Target, a CAP domain-containing protein from Anaerolineae: MKEDLLILSNWNNTFWKLAASIALALSFFLLHWSWLPITSSLVVQASPALPLSAATLRVSSVVTVYLPLVIKTSSPEEELRLLINAERVSRGLAPLAFDMLLAQAAEAHSQDMIDRDFFDHINPDGLDPGDRLDDVGYVWSNFGETLGAGYTTPEAMLNGWLNSSGHRNILLSSNFTEIGLGYVIGGDYGYYWTAVFATP

Starting antibody Fv, each chain numbered sequentially: VH: EVQLVESGGGLVQPGGSLRLSCAASGYTFTDYDINWVRQAPGKGLEWVGWIDPRYGLTTYAADFKRRFTFSLDTSKSTAYLQMNSLRAEDTAVYYCAKDSGGWWDSESGLDVWGQGTLVTVSS VL: DIQMTQSPSSLSASVGDRVTITCSASQDSFKYLNWYQQKPGKAPKVLIYFADKLESGVPSRFSGSGSGTDFTLTISSLQPEDFATYYCQQKYGGLSTFGQGTKVEIK

The predicted pose of the binder on its target:
């Protein structure tokens, strides 16, 4: 087995220095927003935990149908998963299935990198991605992780990973069957991505 | 000193095959990707593809995907370009070039080039 | 596939002139664009990588700018040794594409 994936052999952080120049993506995102008013921002993916009450209709006493279903759009995480899977399928690889526990671990790590101002697979507590998977209750036989900061769109993040042979190797590995992604806005680089790949 | 040296160019008939070599020295061969780039006489640069010596991944430009194959001999720090079904338009100087970023770094360019080897496809 | 349009295709300028060369891409590559110089009979040399980073040993009169689809190489004060052809290279999705080249002739 090749051990050279970011996670398995070397958590020493050399990759994070790559992201230092990515901060420029922040200003670019703001400019695009002002010139391209995207009504799809209205399609806040229904926060799955949100009650269906509300603003939508006071439906009232009767729990109502999901009228907003027609306005849902993919989250940045789901868009990136679909783009990664398109790349995999184009090369004859199986698509990666979404897993909620992997996504929880990935989002928590992106948020932690913002909250504690670091960019690393190993957090300030010394925990690696496997430890974080254990913490969310995901039972794994294999895992991988890719990180990005300063990339404002799913397409930009995928492009950055595919242009690096190490990250590309993780994205296109046949060792994983499931994926979870965490995209969080904030911190010094403005936009943080964590992708966690695993096999139960 | 970091060096790349191409060899194996020459005259070949249309439909023929040729294998080019790219011998690398002066750096850790498995840490950096090798790109192949060609230049027809009087023309611009054309990217052929790259190979990742650490993971063995290959990526080809669409025009070469079916006729050209990359390979390696890591014990000799050497990359190979196998060219099959050659055509007159494949006449070019062929370069190998090292990516300056390691397998972990995407913010990089082709910092070391060989001198090139001429392939002439003519009947 | 990515298409790269580099302009102008050639130019003539005097020593000391400010020279700009542009590169436009069909796909948004963020900052994954490099610039190369090639002199006749020689292999290319990288000047600028990741849109605006100067390669070690390259004179500071060379600079790059841009992001997304539109990029510029600038030579702030052209020198006699800058007679060459210049190429941009975009990296997108693990693929690369070179521009058509700009020949710079010194009058």
């Amino acid at each position: 087995m090749k051990e050279d994936l970011l996670i398995l052999s070397n958590w020493n952080n050399t990759f994070w220095k790559l992201a230092a120049s990515i901060a420029l993506a922040l200003s670019f995102f703001l400019l695009h927003w002002s010139w391209l008013p995207i009504t799809s921002s209205l399609v806040v993916q229904a926060s799955p935990a949100l009650p269906l009450s509300a603003a939508t209709l006071r439906v009232s006493s009767v729990v109502t149908v999901y009228l907003p279903l027609v306005i849902k759009t993919s989250s940045p995480e789901e868009e990136l998963r679909l783009l990664i899977n398109a790349e995999r399928v184009s090369r004859g690889l199986a698509p990666l299935a979404f897993d909620m526990l992997l996504a929880q671990a990935a989002e928590a790590h992106s948020q932690d990198m913002i909250d504690r101002d670091f960019f690393d697979h190993i957090n300030p507590d010394g925990l690696d991605p496997g430890d974080r998977l254990d913490d969310v209750g995901y039972v794994w036989s294999n895992f991988g992780e890719t990180l990005g900061a300063g990339y404002t769109t799913p397409e930009a993040m995928l492009n950055g990973w595919l242009n690096s042979s190490g990250h590309r190797n993780i994205l296109l590995s046949s060792n994983f069957t499931e994926i979870g992604l965490g995209y969080v806005i904030g911190g010094d680089y403005g936009y943080y991505w964590t992708a966690v790949f695993a096999t139960p | 000193e970091v060096q790349l040296v191409e060899s194996g160019g020459g005259l070949v008939q249309p439909g023929g095959s040729l294998r080019l070599s790219c011998a690398a020295s002066g750096y850790t061969f498995t840490d950096y990707d090798i790109n192949w780039v060609r230049q027809a006489p009087g023309k611009g640069l054309e990217w052929v593809g790259w190979i990742d010596p650490r993971y063995g991944l290959t990526t080809y430009a669409a025009d070469f995907k079916r006729r050209f194959t990359f390979s390696l001999d890591t014990s000799k720090s050497t990359a190979y370009l196998q060219m099959n079904s050659l055509r007159a338009e494949d006449t070019a100087v062929y370069y190998c070039a090292k990516d300056s970023g390691g397998w972990w770094d995407s913010e990089s360019g082709l910092d070391v080039w060989g001198q090139g080897t001429l392939v002439t496809v003519s009947s | 596939d990515i298409q790269m349009t580099q302009s102008p295709s050639s130019l003539s300028a005097s020593v000391g002139d400010r020279v700009t060369i542009t590169c436009s891409a069909s796909q948004d590559s963020f900052k994954y664009l490099n610039w190369y110089q090639q002199k006749p009979g020689k292999a290319p040399k990288v000047l600028i990588y990741f849109a605006d980073k100067l390669e070690s040993g390259v004179p500071s009169r060379f600079s790059g700018s841009g992001s997304g689809t539109d990029f510029t190489l600038t030579i702030s004060s052209l020198q006699p040794e800058d007679f060459a052809t210049y190429y941009c290279q975009q990296k997108y999705g693990g693929l690369s594409t070179f521009g058509q080249g700009t020949k710079v002739e010194i009058k």

All structures and binding effects were computed, not measured.

## Step 1

Heavy S108D/light K91D was predicted to be strongly deleterious. Light K91 had rested against target N163 and hydrogen-bonded to it through its backbone, while heavy S108 had no lasting contact. The variant could not be placed reliably. Reversing a charge beside target N163 may have been responsible, but neither swap was tested alone.

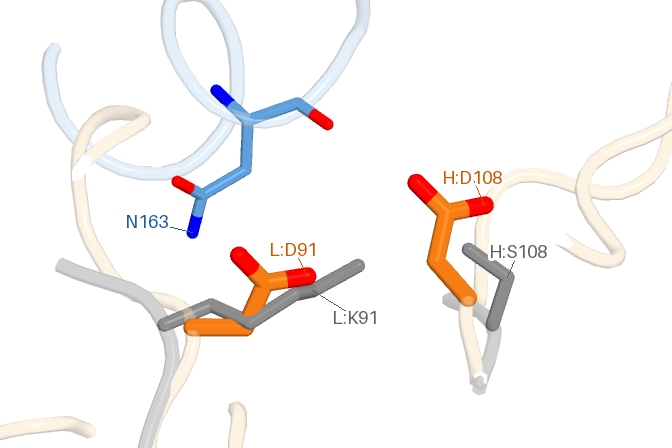
Heavy S108D/light K91D overlaid on the parent pose, with old side chains gray, new ones orange and target N163 blue. Throughout, dashed lines are the polar contacts of just the one model drawn; only those that persist from model to model count as bonds in the text.

## Step 2

Predicted affinity was far lower with heavy D33S/light F30S. Heavy D33 had hydrogen-bonded to target S165, and light F30 had grazed target Y151. With both the carboxylate and the aromatic ring gone, no convincing complex emerged, and either loss could have mattered.

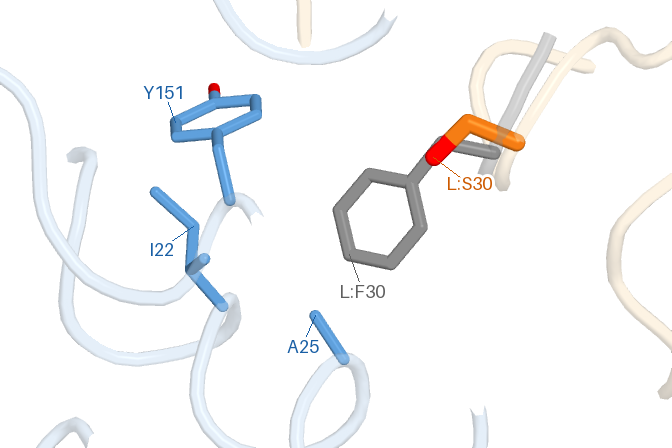
Light F30S overlaid on the parent pose, with target I22, A25 and Y151.

## Step 3

Heavy S106D alone was expected to make a much weaker binder. This CDR-H3 serine had nestled against target N163 and S164, and the variant had no dependable binding mode. The spot probably could not accommodate a larger, charged group. The starting design remained the parent sequence.

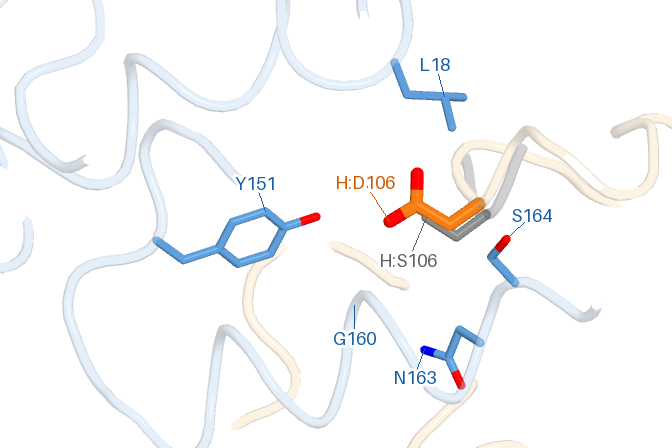
Heavy S106D overlaid on the parent pose, with target G160, N163 and S164.

## Step 4

Heavy Y55T came out ahead in the prediction and became the parent sequence. The CDR-H2 tyrosine had lain across target S165, G166 and N169, whereas threonine made no persistent contact. The Fv shifted: heavy S106 hydrogen-bonded to the backbone of target G160, heavy E107 bonded to target Y151, and light F30 met target A156, although light Y92 eased away from target N159. Removing the ring apparently let other loops settle more favorably.

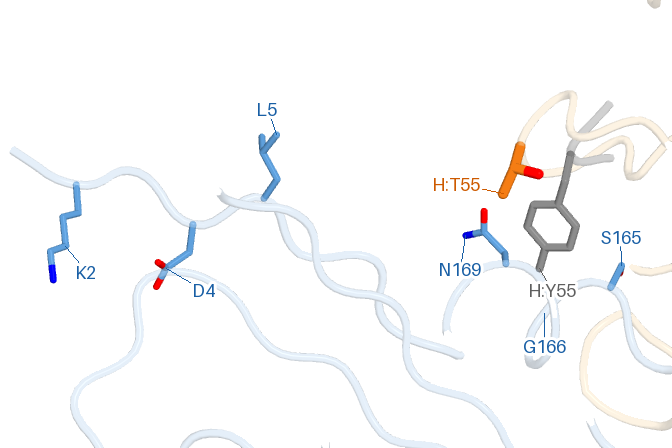
Heavy Y55T, with target S165, G166 and N169.

## Step 5

Light Y92K/G94A was predicted to bind far more weakly. In CDR-L3, Y92 had brushed target N159 and N163, and the G94 backbone had hydrogen-bonded to the latter. The variant's placement was uncertain. The new charge, the missing ring or reduced backbone freedom could each have disturbed the loop.

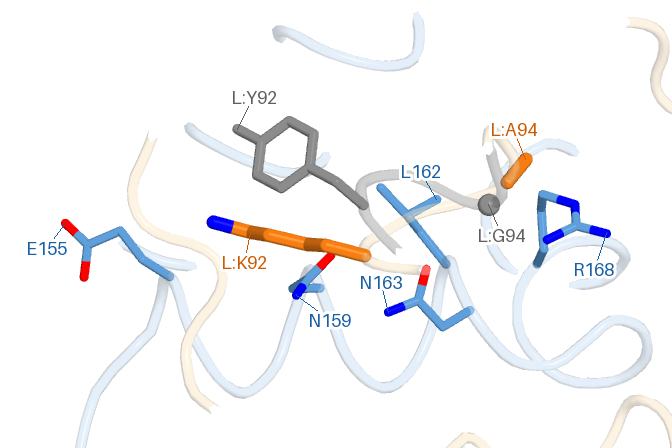
Light Y92K/G94A overlaid on the parent pose, with target N159, L162 and N163.

## Step 6

Heavy D33Q/light F50S fell far behind in the prediction. Heavy D33 had bonded to target S165, while light F50 in CDR-L2 had no regular target partner. No trustworthy pose remained. Losing the aspartate seemed the more direct cause, though the phenylalanine might have supported neighboring loops.

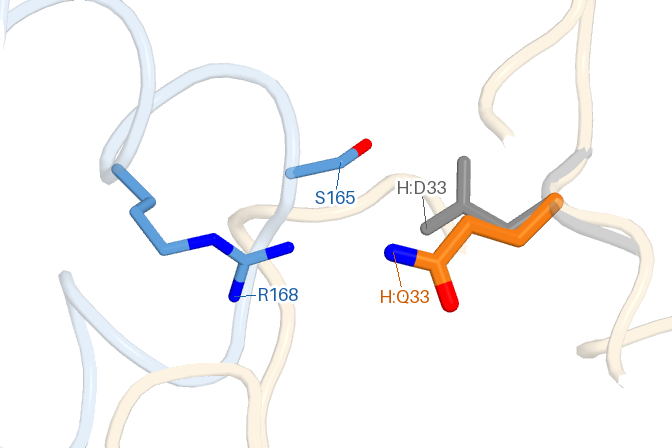
Heavy D33Q overlaid on the parent pose, with target S165 and R168.

## Step 7

With heavy L57F/W103G, predicted affinity was much lower. Heavy L57 had lightly touched target S165 and N169, and the backbone of heavy W103 had hydrogen-bonded to target S164 and G166. No clear binding mode was found. Glycine may have made CDR-H3 too flexible, or phenylalanine may have crowded CDR-H2.

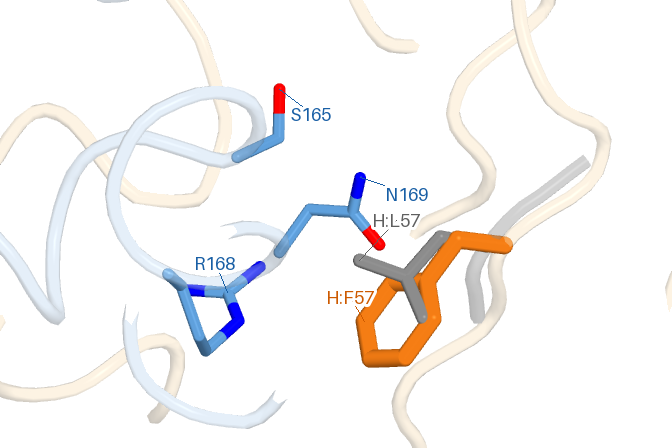
Heavy L57F overlaid on the parent pose, with target S165, R168 and N169.

## Step 8

Heavy D33T/W103L was expected to be a far weaker binder. Between them, the original residues had hydrogen-bonded to target S164, S165 and G166, but the variant could not be positioned with confidence. Leucine retains the backbone groups that tryptophan had used, so suspicion fell more on the lost aspartate.

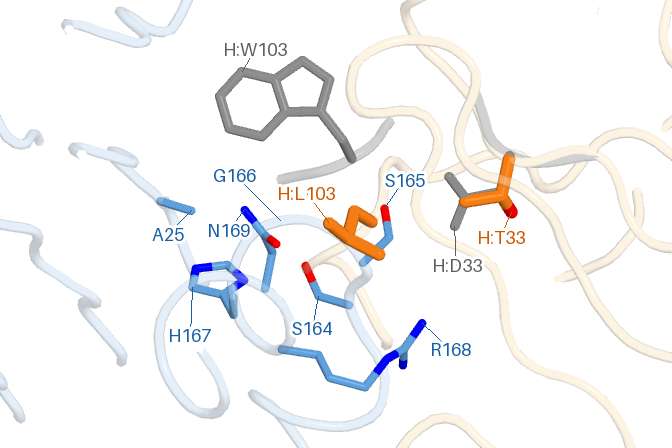
Heavy D33T/W103L overlaid on the parent pose, with target S164 through N169.

## Step 9

Heavy W103Y/light G93N was predicted to bind more tightly, and both swaps joined the parent sequence. Heavy Y103 kept the backbone bonds, added one with target S165, leaned on target S165 and G166, and hydrogen-bonded to target N169. Light N93 preserved its backbone bond to target N159, while its amide bonded to that residue's backbone and it touched target L158 and L162. Either polar side chain could have helped on this asparagine-rich surface.

The Fv also moved. Heavy D33 formed a salt bridge with target R168, heavy T59 bonded to target R91, and heavy W104 reached target L5. Heavy D52 drew away from target S165, and the hydrogen bonds gained in step 4 disappeared.

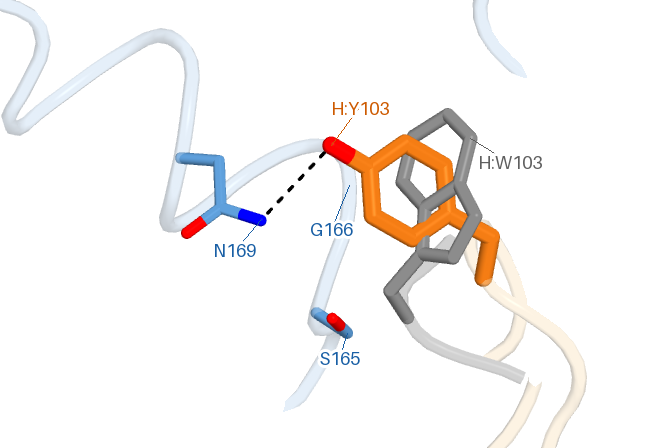
Heavy W103Y, with the old binder overlaid on the new pose beside target S165, G166 and N169.

## Step 10

Heavy Y103T/light F50I was predicted to be roughly neutral and was not kept. Heavy T103 retained backbone bonds to target S164, S165 and G166 but lacked tyrosine's packing and its bond to target N169. Light 50 still had no stable contact. Heavy W104 lost a backbone bond to target S164, and light Y32 its packing against target N163. The outcome suggested that heavy 103 worked mainly through its backbone.

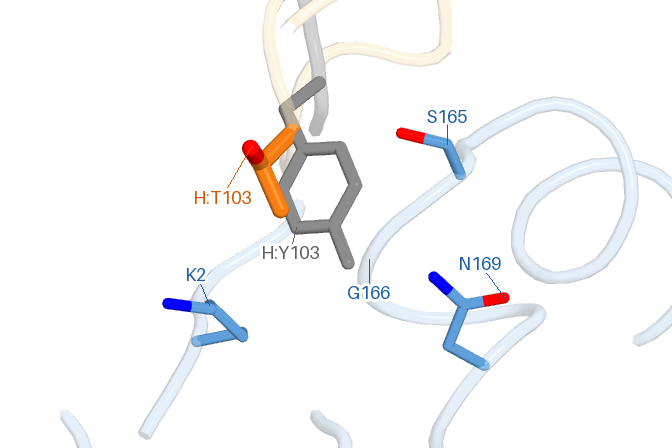
Heavy Y103T, with target S165, G166 and N169.

## Step 11

Light S29R/N93L came out about level in the prediction, leaving the parent sequence unchanged. Light R29 lost serine's backbone bond to target N159. Light L93 kept its own and lay against target L158, N159 and L162, but had no amide to offer. Heavy L57 and S106 gained contacts with target R91 and G160 respectively, while heavy D52 and Y103 stopped bonding to target N169. Gains and losses plausibly cancelled.

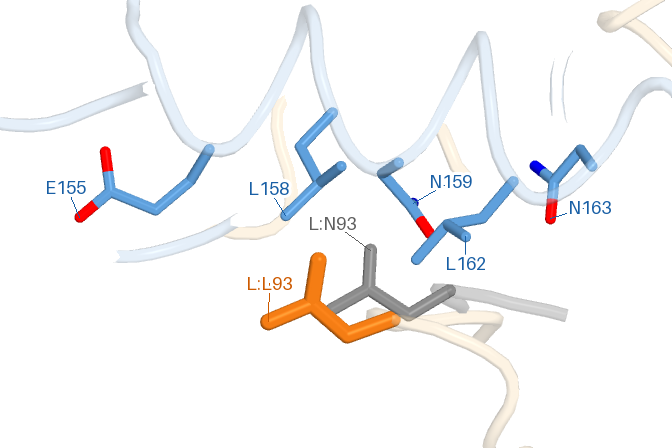
Light N93L, with target L158, N159 and L162.

## Step 12

Heavy D33S/S106G was predicted to be severely deleterious. Heavy D33 had paired with target R168, and heavy S106 had fitted against target N163 and S164. The variant yielded no credible complex. Both the missing salt bridge and a looser CDR-H3 were possible causes.

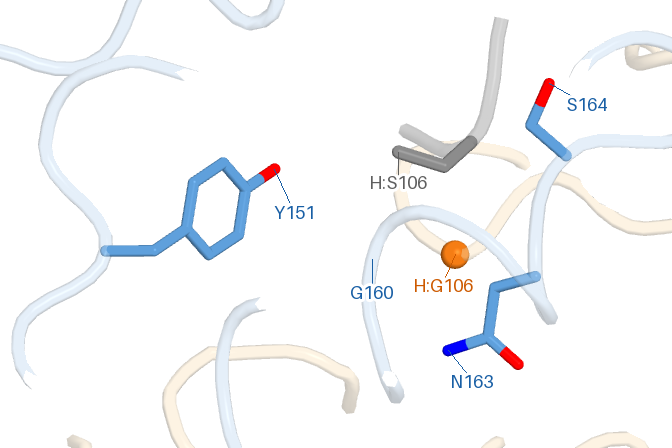
Heavy S106G overlaid on the parent pose, with target G160, N163 and S164.

## Step 13

Predicted affinity was essentially unchanged by light K91R/G94A, which was not carried forward. Both positions kept their backbone bonds to target N163. Arginine also bonded to that residue's backbone, and alanine touched target L162. As the pose shifted, heavy Y103 gained a bond to target S165, while light S29 lost its bond to target N159. Tolerance of alanine here pointed toward light Y92K as the problem in step 5, although the backgrounds differed.

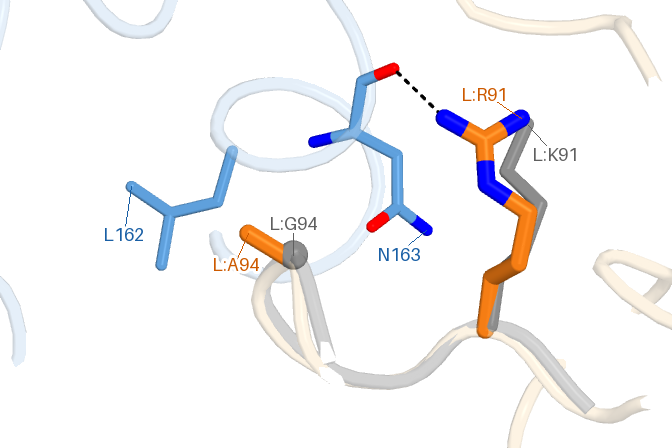
Light K91R/G94A, with target L162 and N163.

## Step 14

Heavy Y103L/light F30D was predicted to be beneficial and was adopted. Heavy L103 kept backbone bonds to target S164 and G166 and still rested on the latter, but lost the contacts with target S165 and N169. Light F30 had packed against target Y151, whereas aspartate only skimmed target Y151, A156 and N159. Light S29 now bonded to target N159 through its side chain instead of its backbone, light Y92 closed back onto that residue, and heavy W104 lost its bond to target S164.

These exchanges did not clearly explain the gain. Leucine's acceptance did, however, further implicate heavy D33T in step 8.

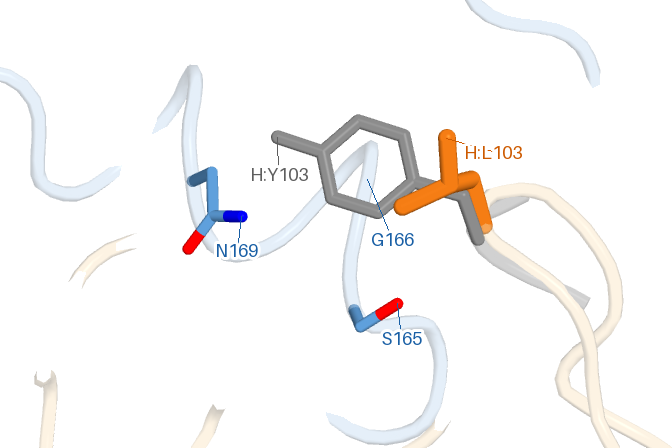
Heavy Y103L, with target S165, G166 and N169.

## What the predictions favored

The best design carried heavy Y55T/W103L and light F30D/G93N. Its interface was modelled with confidence, and its predicted affinity was far higher than that of the starting Fv.

Final sequence: VH: EVQLVESGGGLVQPGGSLRLSCAASGYTFTDYDINWVRQAPGKGLEWVGWIDPRTGLTTYAADFKRRFTFSLDTSKSTAYLQMNSLRAEDTAVYYCAKDSGGLWDSESGLDVWGQGTLVTVSS VL: DIQMTQSPSSLSASVGDRVTITCSASQDSDKYLNWYQQKPGKAPKVLIYFADKLESGVPSRFSGSGSGTDFTLTISSLQPEDFATYYCQQKYNGLSTFGQGTKVEIK

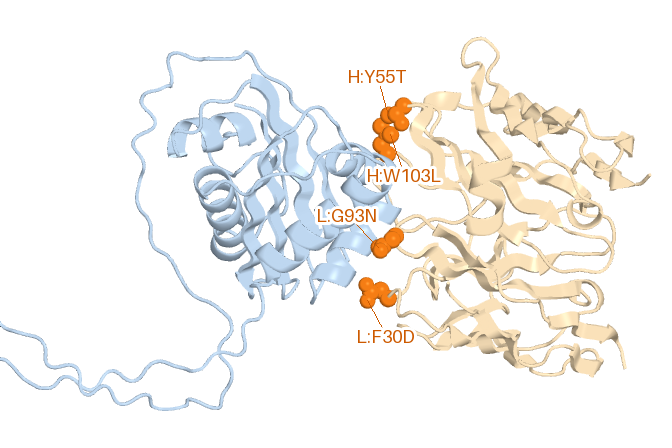
The final complex, with the target pale blue, the binder pale orange and side chains changed from the start as orange spheres.

The predictions favored a binder that gripped the largely helical target stretch from N159 to N169. Target R168 was best met by acidic heavy D33 and D52, alongside hydrophobic heavy W50 and L57. Backbone hydrogen bonds from light 91, 93 and 94 held target N159 and N163, and those from heavy 103 held target S164 and G166. Around them, heavy W104 covered target G166 and H167, light Y32 bonded to target Y151, and heavy T58 and T59 bonded to target R91.

Threonine was preferred to tyrosine at heavy 55, and small, neutral serine suited heavy 106. Heavy 103 accepted aromatic, aliphatic or small polar side chains, light 91 either lysine or arginine, light 93 asparagine or leucine, and light 94 glycine or alanine.

The predictions argued most directly against aspartate at heavy 106, and every variant lacking heavy D33 fell far behind, though always with a second swap. Glycine at heavy 103 or 106, aspartate at light 91 and lysine at light 92 also looked worth avoiding, on evidence from paired swaps only.